# Mutating a minibinder against a (2Fe-2S)-binding protein

The target was a (2Fe-2S)-binding protein. Its site comprised the N-terminal strand and a neighbouring surface formed largely by loops. The starting 72-residue minibinder paired its first strand with the target's strand and laid its first helix across both regions. All structures and binding effects described here were computed, not measured.

Target sequence: MNAVIQINSADAREYVRGDDGWFAIGSLDEVFGARACRGIDIEGVKIGLFRVDDEIHALDDICTHGAALLSDGEFEGHEVECPLHAGLVDVRTGRALAAPVSRDTRHHETRVEADVLFVRVQP

Starting binder: SPRRERMIKAILKVLMMFLEDNPELGIPVKKNATLQLIAETGKVKLIDEDGKAEEIPKEILEKFEKFLEENQ

Predicted starting complex, target first:
């Protein structure tokens, strides 16, 4: 038996910017399913979405220390660990919590209306 | 192990982004593509949605490894 590890290309969905600047992402079940976090791509910006209790937070998904995606890392409570180098980030704020991550991660605004998640990407 | 598998999957996602960000390397990443690592040989294949496979050349994997080292 050959051990094979594989991944598929990222979410191919193209999100549409609303007139007010918010992107409609989808219903919470469509976005998360059974997962607590997930990566998406909004107009080339890689966004990590994280569920903390009843709150949903959005960060730049690319780790500020390295090239890895935060949404692929260990996520527990409100902290996510970068999968390659184990730096910690507070998903509620983007604040760097532990080395080797030392720079804060850009936080994006989220809103849930009628079970639909909306994201507004910060410049 | 599950931890090692998760790390390898994270690296494969970074490799896919690397190929997308560096089209001059000549390996286009199409919609719904799959990156597959064969652990026994270390070979990496890019498979399109029609099942057509292309092996990632070793020299490109070496460039990727250097990219990862520079982003530590």
């Amino acid at each position: 038996m050959n051990a094979v590890i594989q991944i598929n290309s990222a979410d191919a969905r193209e999100y549409v910017r609303g007139d007010d600047g918010w992107f409609a992402i989808g219903s919470l079940d469509e976005v998360f399913g059974a997962r607590a976090c997930r990566g998406i791509d909004i107009e080339g910006v890689k966004i990590g979405l994280f569920r903390v209790d009843d709150e949903i937070h959005a960060l730049d998904d690319i780790c500020t220390h390295g090239a890895a995606l935060l949404s692929d890392g260990e996520f527990e409570g409100h902290e996510v660990e970068c999968p390659l180098h184990a730096g910690l980030v507070d998903v509620r704020t983007g604040r760097a919590l532990a080395a080797p991550v030392s720079r804060d991660t850009r936080h994006h605004e989220t809103r849930v209306e009628a079970d639909v998640l909306f994201v507004r990407v910060q410049p | 192990s599950p931890r090692r598998e998760r790390m390898i999957k994270a690296i494969l996602k970074v490799l896919m982004m690397f190929l997308e960000d560096n089209p001059e390397l000549g390996i286009p990443v199409k919609k719904n593509a799959t990156l597959q690592l064969i652990a026994e040989t270390g070979k990496v294949k890019l498979i399109d949605e029609d099942g057509k496979a292309e092996e990632i050349p070793k020299e490109i994997l070496e460039k990727f490894e250097k990219f990862l080292e520079e982003n530590q």

Each candidate was made from, and compared with, the best design so far, called the template.

## 1. I38D

I38D was predicted to be tolerated, leaving the template unchanged. Isoleucine and aspartate at this binder strand position both only grazed target Ala3, so there was probably little packing to lose.

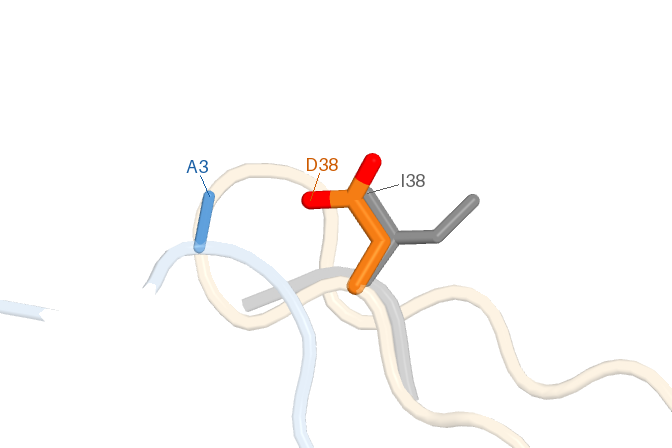
I38D near target Ala3, with the old side chain gray, the new one orange and target residues blue. Throughout, dashed lines are the polar contacts of just the one model drawn; the discussion ignores those that don't recur across predictions.

## 2. R6D+A10K+K31Y

R6D+A10K+K31Y was predicted to be severely damaging, and no reliable complex emerged. Binder Arg6 had formed a salt bridge with target Glu74, while binder Ala10 and Lys31 had touched target Pro83 and Ala12, respectively. Charge repulsion at Glu74 or crowding at Pro83 could explain the loss.

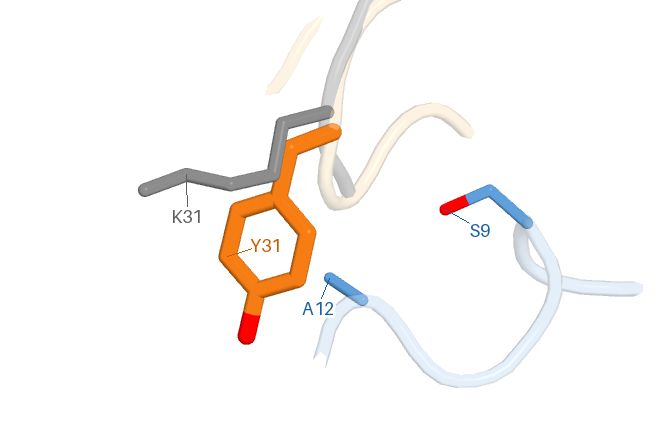
K31Y near target Ser9 and Ala12, overlaid on the template's pose.

## 3. E5Q+A10S+L12F

E5Q+A10S+L12F was a far poorer predicted binder, with an uncertain placement. Binder Glu5 had rested on target Ile5, and binder Ala10 on target Pro83. Binder Leu12 had fitted against target Ile5 and Ile7, where a rigid aromatic ring may have been too bulky.

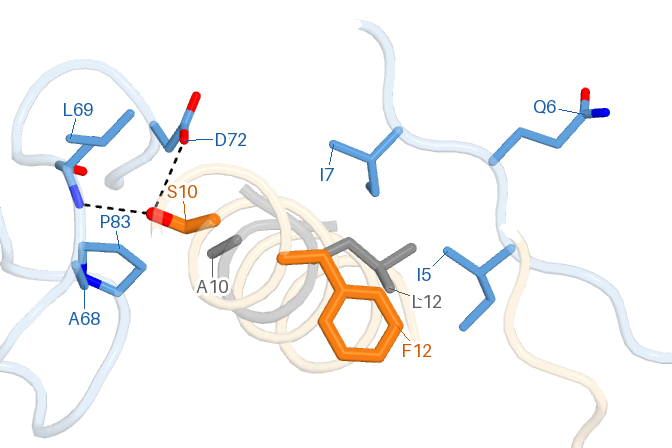
A10S and L12F with target Ile5, Ile7 and Pro83.

## 4. L12M+Q36Y+Q72H

L12M+Q36Y+Q72H was predicted to bind more weakly. Binder Met12 reached target Ile5 but no longer Ile7, and binder Tyr36 lost glutamine's packing and hydrogen bond with target Gln6. Binder His72 preserved a backbone hydrogen bond to target His65, suggesting that the cost arose along the target's strand.

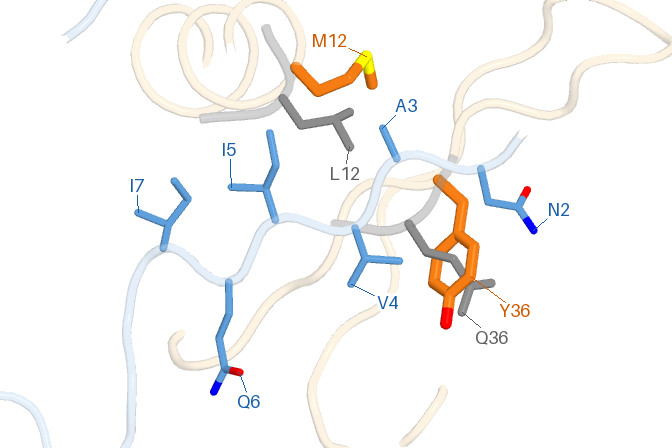
Q36Y and L12M along target Asn2 to Ile7.

## 5. K9L+K13M+L37V

K9L+K13M+L37V was expected to hurt badly and gave no dependable binding mode. Binder Lys9 had lain across target Ile5 and Ile7, and binder Leu37 had paired with the Ile5 backbone. Methionine could not reproduce the salt bridge from binder Lys13 to target Asp72, one possible contributor.

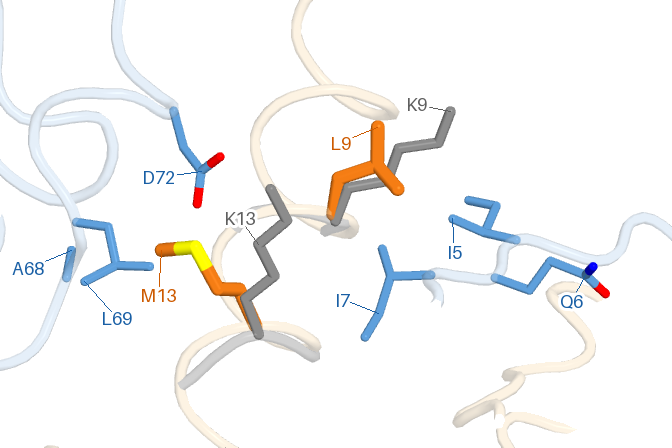
K13M and K9L near target Ile5, Ile7 and Asp72, overlaid on the template's pose.

## 6. A33P+L37I+A39V

A33P+L37I+A39V was inferior by the score. Binder Pro33 lost alanine's backbone hydrogen bonds to target Ser9. Binder Ile37 paired with target Ala3 instead of Ile5, and binder Val39 hardly reached the target. Proline lacks an amide hydrogen and may have unsettled the whole strand pairing.

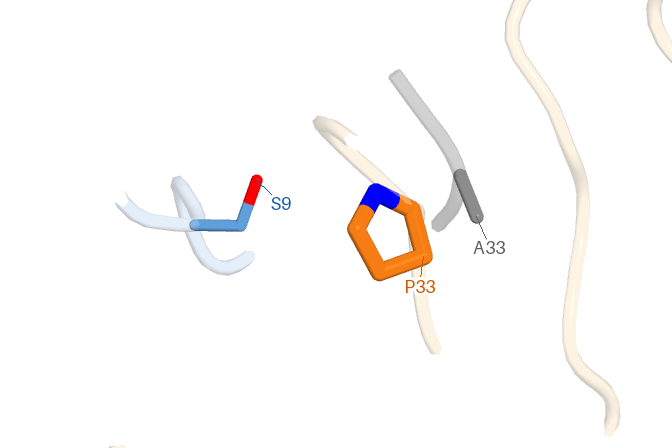
A33P beside target Ser9.

## 7. E5V

E5V was predicted to be neutral and was not adopted. Binder Glu5, on the first helix, had leaned on target Ile5, whereas the shorter valine only brushed it. That contact apparently mattered little.

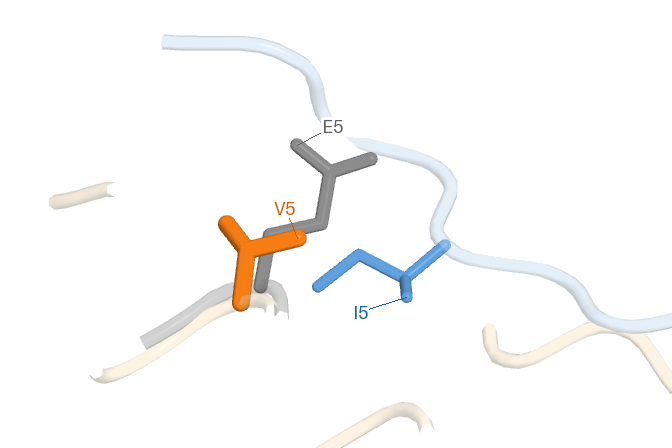
E5V beside target Ile5.

## 8. R3K+K9N+M17W

R3K+K9N+M17W was predicted to be highly damaging, leaving no trustworthy pose. Binder Arg3 had only skimmed target Glu81. Likelier causes were shortening binder Lys9, which had covered target Ile5 and Ile7, or enlarging binder Met17 against target Lys46 and Leu69.

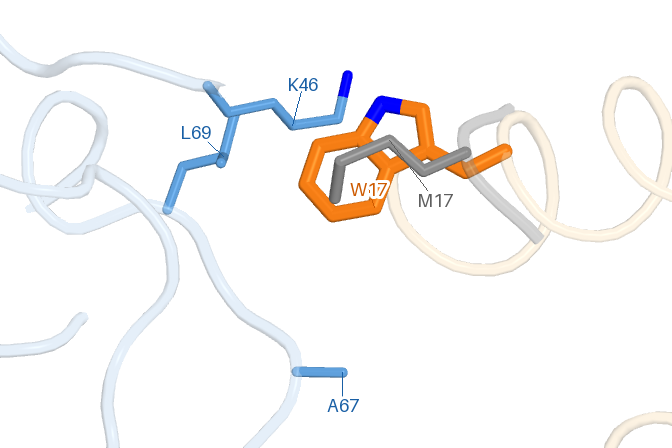
M17W with target Lys46, Ala67 and Leu69.

## 9. E5M

E5M was level with the template by the score and was not kept. Methionine maintained the packing against target Ile5. New contacts, from binder Arg6 to target Gly73 and binder Leu37 to target Ile5, brought no evident benefit.

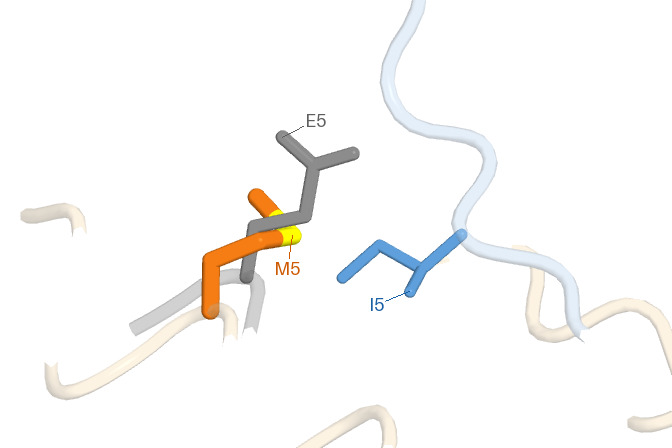
E5M beside target Ile5.

## 10. V14A

V14A was a poorer predicted binder. Binder Val14, on the first helix, had spanned target Ala67 and Ala68, but alanine reached only Ala67. These small target residues probably need a larger nonpolar partner to fill the space above them.

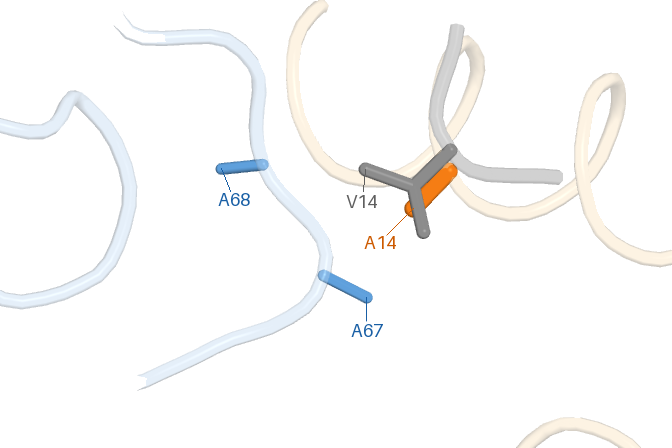
V14A facing target Ala67 and Ala68.

## 11. L12D+N71K+Q72Y

L12D+N71K+Q72Y was predicted to bind far more weakly and could not be placed reliably. Binder Asn71 had scarcely met the target, and binder Gln72 had made a backbone hydrogen bond to target His65. The stronger suspect was L12D, which put a charge where leucine had covered target Ile5 and Ile7.

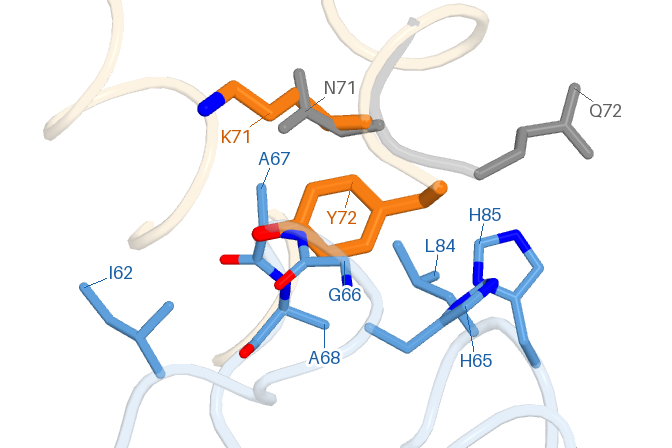
Q72Y and N71K near target His65 and His85, overlaid on the template's pose.

## 12. K13R

K13R was predicted to be advantageous and became the template. Binder Arg13 retained the contact with target Ile7 and the salt bridge to Asp72, while also reaching target Leu69 and hydrogen-bonding to the Asn8 backbone. Arginine's greater length and branched guanidinium group probably let it join both parts of the site.

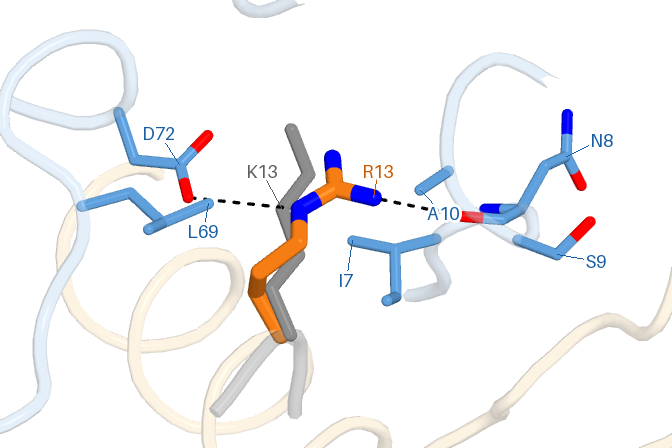
K13R among target Ile7, Asn8, Leu69 and Asp72.

## 13. A10K+A33D+L35Y

A10K+A33D+L35Y was far inferior by the score, with no credible complex. Binder Ala10 had sat against target Pro83, while binder Ala33 and Leu35 had paired with target Ser9 and Ile7, respectively. Every replacement was larger, so crowding was plausible, though no mutation was isolated.

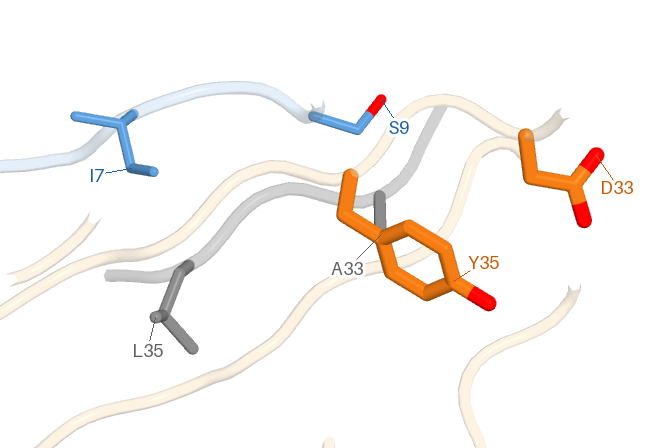
L35Y and A33D near target Ile7 and Ser9, overlaid on the template's pose.

## 14. M16E+D50N+F67I

M16E+D50N+F67I was predicted to bind more tightly and was carried forward. Binder Met16 had touched target Ile7, Asn8 and Ser9. Glutamate instead lay against target Ser9 and Ala10, hydrogen-bonding to the latter's backbone, a role that suits a carboxylate. Binder position 50 remained without a stable target contact, and binder Ile67 lost phenylalanine's contact with target Ala67.

Elsewhere, binder Lys30 gained a backbone hydrogen bond to target Ser9, while binder Arg13 lost its salt bridge to target Asp72 and binder Thr34 its hydrogen bond to target Asn8. The new bonds may have outweighed these losses, but the gain belonged to the combination.

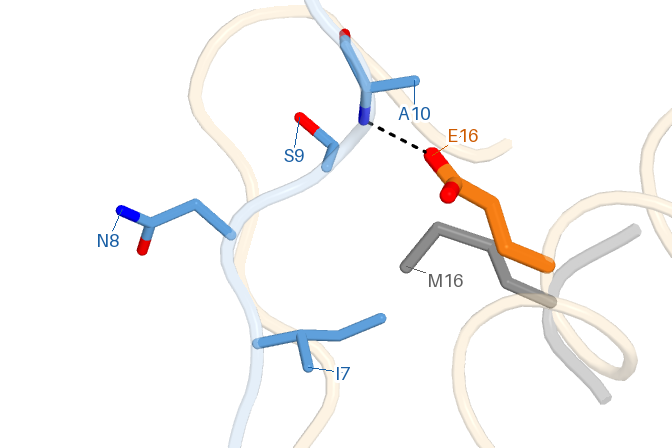
M16E beside target Ile7 to Ala10.

## 15. E5V+L37I+I38D

E5V+L37I+I38D was predicted to be tolerated but was not retained. Binder Val5 still touched target Ile5, and binder Ile37 added packing there, while binder Asp38 gave up isoleucine's contact with target Asn2. These effects may have been small or may have cancelled.

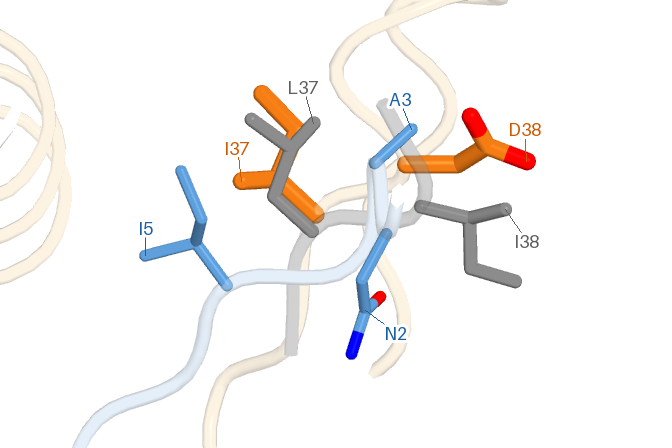
L37I and I38D with target Asn2, Ala3 and Ile5.

## 16. P28K+L37I+A39V

P28K+L37I+A39V was a better predicted binder and became the template. Binder Ile37 and Val39 kept their backbone pairing with target Ile5 and Ala3, and both gained packing against Ile5. Such β-branched residues favor extended backbones, which may have helped. Binder loop position 28 had no lasting target contact before or after, though an indirect effect remained possible. The result also cast suspicion on A33P in candidate 6, albeit on a different template.

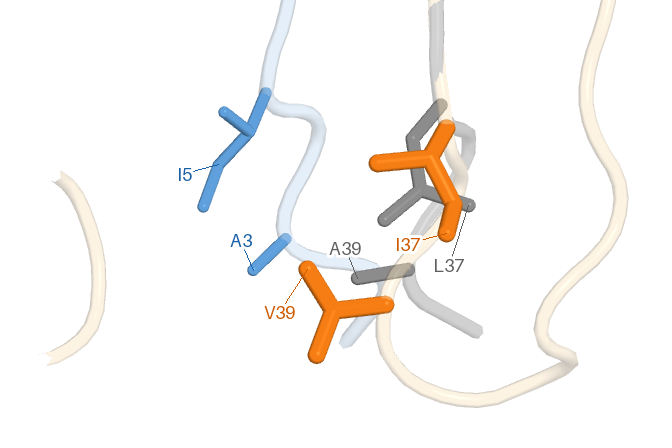
L37I and A39V with target Ala3 and Ile5.

## 17. P2R+R13K+K43I

P2R+R13K+K43I was expected to hurt greatly. Binder Lys13 still touched target Ile7 and Leu69 but lost the hydrogen bond to the Asn8 backbone, and binder Glu16 lost its packing against target Ala10. Binder positions 2 and 43 made no persistent target contact. Together with candidate 12, this implicated the reversion without clearing the other mutations.

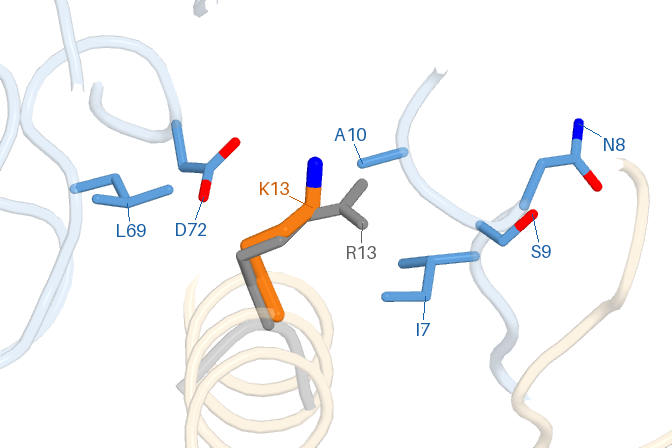
R13K among target Ile7, Asn8, Leu69 and Asp72.

## 18. I8K

I8K was predicted to make little difference, and the template stood. Lysine at this binder helix position met target Ile5 as isoleucine had, presumably through its aliphatic stem.

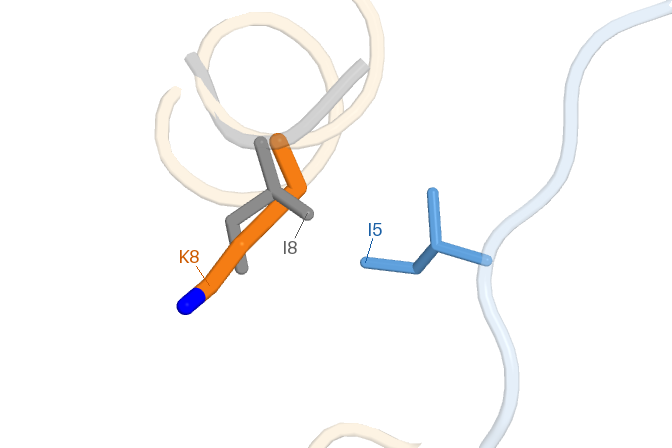
I8K beside target Ile5.

## 19. A33L

A33L was predicted to bind much more weakly. Binder Leu33, in the loop before the first strand, kept its backbone hydrogen bonds to target Ser9, although binder Glu16 no longer packed against target Ala10. The contacts did not explain so large a drop.

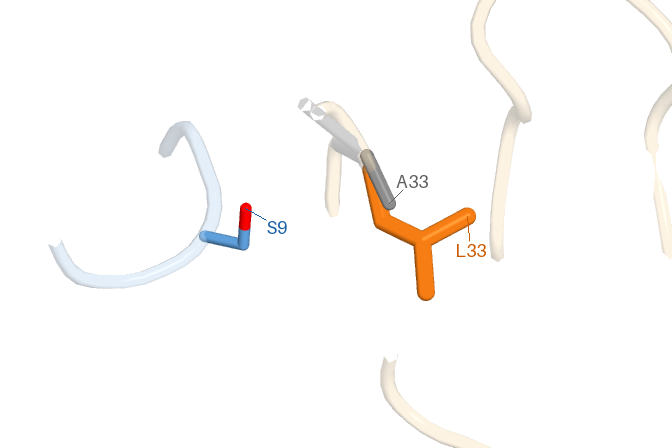
A33L beside target Ser9.

## The final design

Candidate 16 was the best overall, carrying K13R+M16E+P28K+L37I+A39V+D50N+F67I. It was a far better predicted binder than the start, with a confidently modelled interface.

Final binder: SPRRERMIKAILRVLEMFLEDNPELGIKVKKNATLQIIVETGKVKLIDENGKAEEIPKEILEKFEKILEENQ

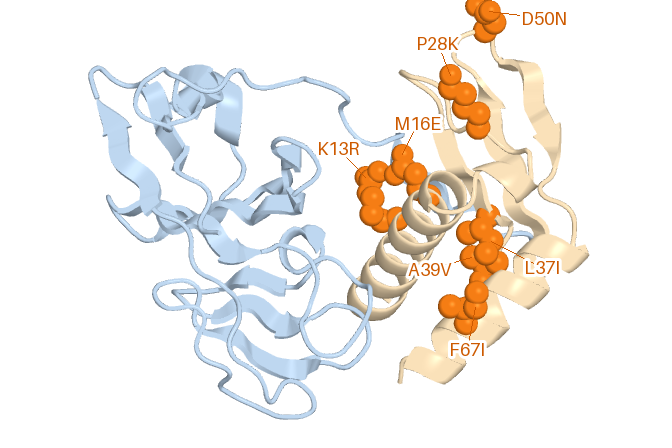
The final complex, with the target pale blue, the binder pale orange and side chains that differ from the start as orange spheres.

## What the target wants from a binder

The predictions favored backbone pairing from binder positions 33, 35, 37 and 39 to target Ser9, Ile7, Ile5 and Ala3. They preferred a small alanine at 33, while β-branched Ile37 and Val39 belonged to a favorable combination.

On the binder's helix, they favored arginine at 13 to reach the target's Asn8 backbone, and valine over alanine at 14 to cover target Ala67 and Ala68. The best design also placed a hydrogen-bond acceptor at 16 and retained binder Arg6 opposite target Glu74, along with Lys9, a small Ala10, and nonpolar Leu12 and Met17. Evidence for those choices came only from combined mutations. Binder positions 5, 8 and 38 tolerated the replacements tried.

The predictions argued directly against leucine at binder position 33 and alanine at 14. More tentatively, they favored avoiding proline or aspartate at 33, an acidic residue at 6, a long side chain at 10, and charge or aromatic bulk at 12.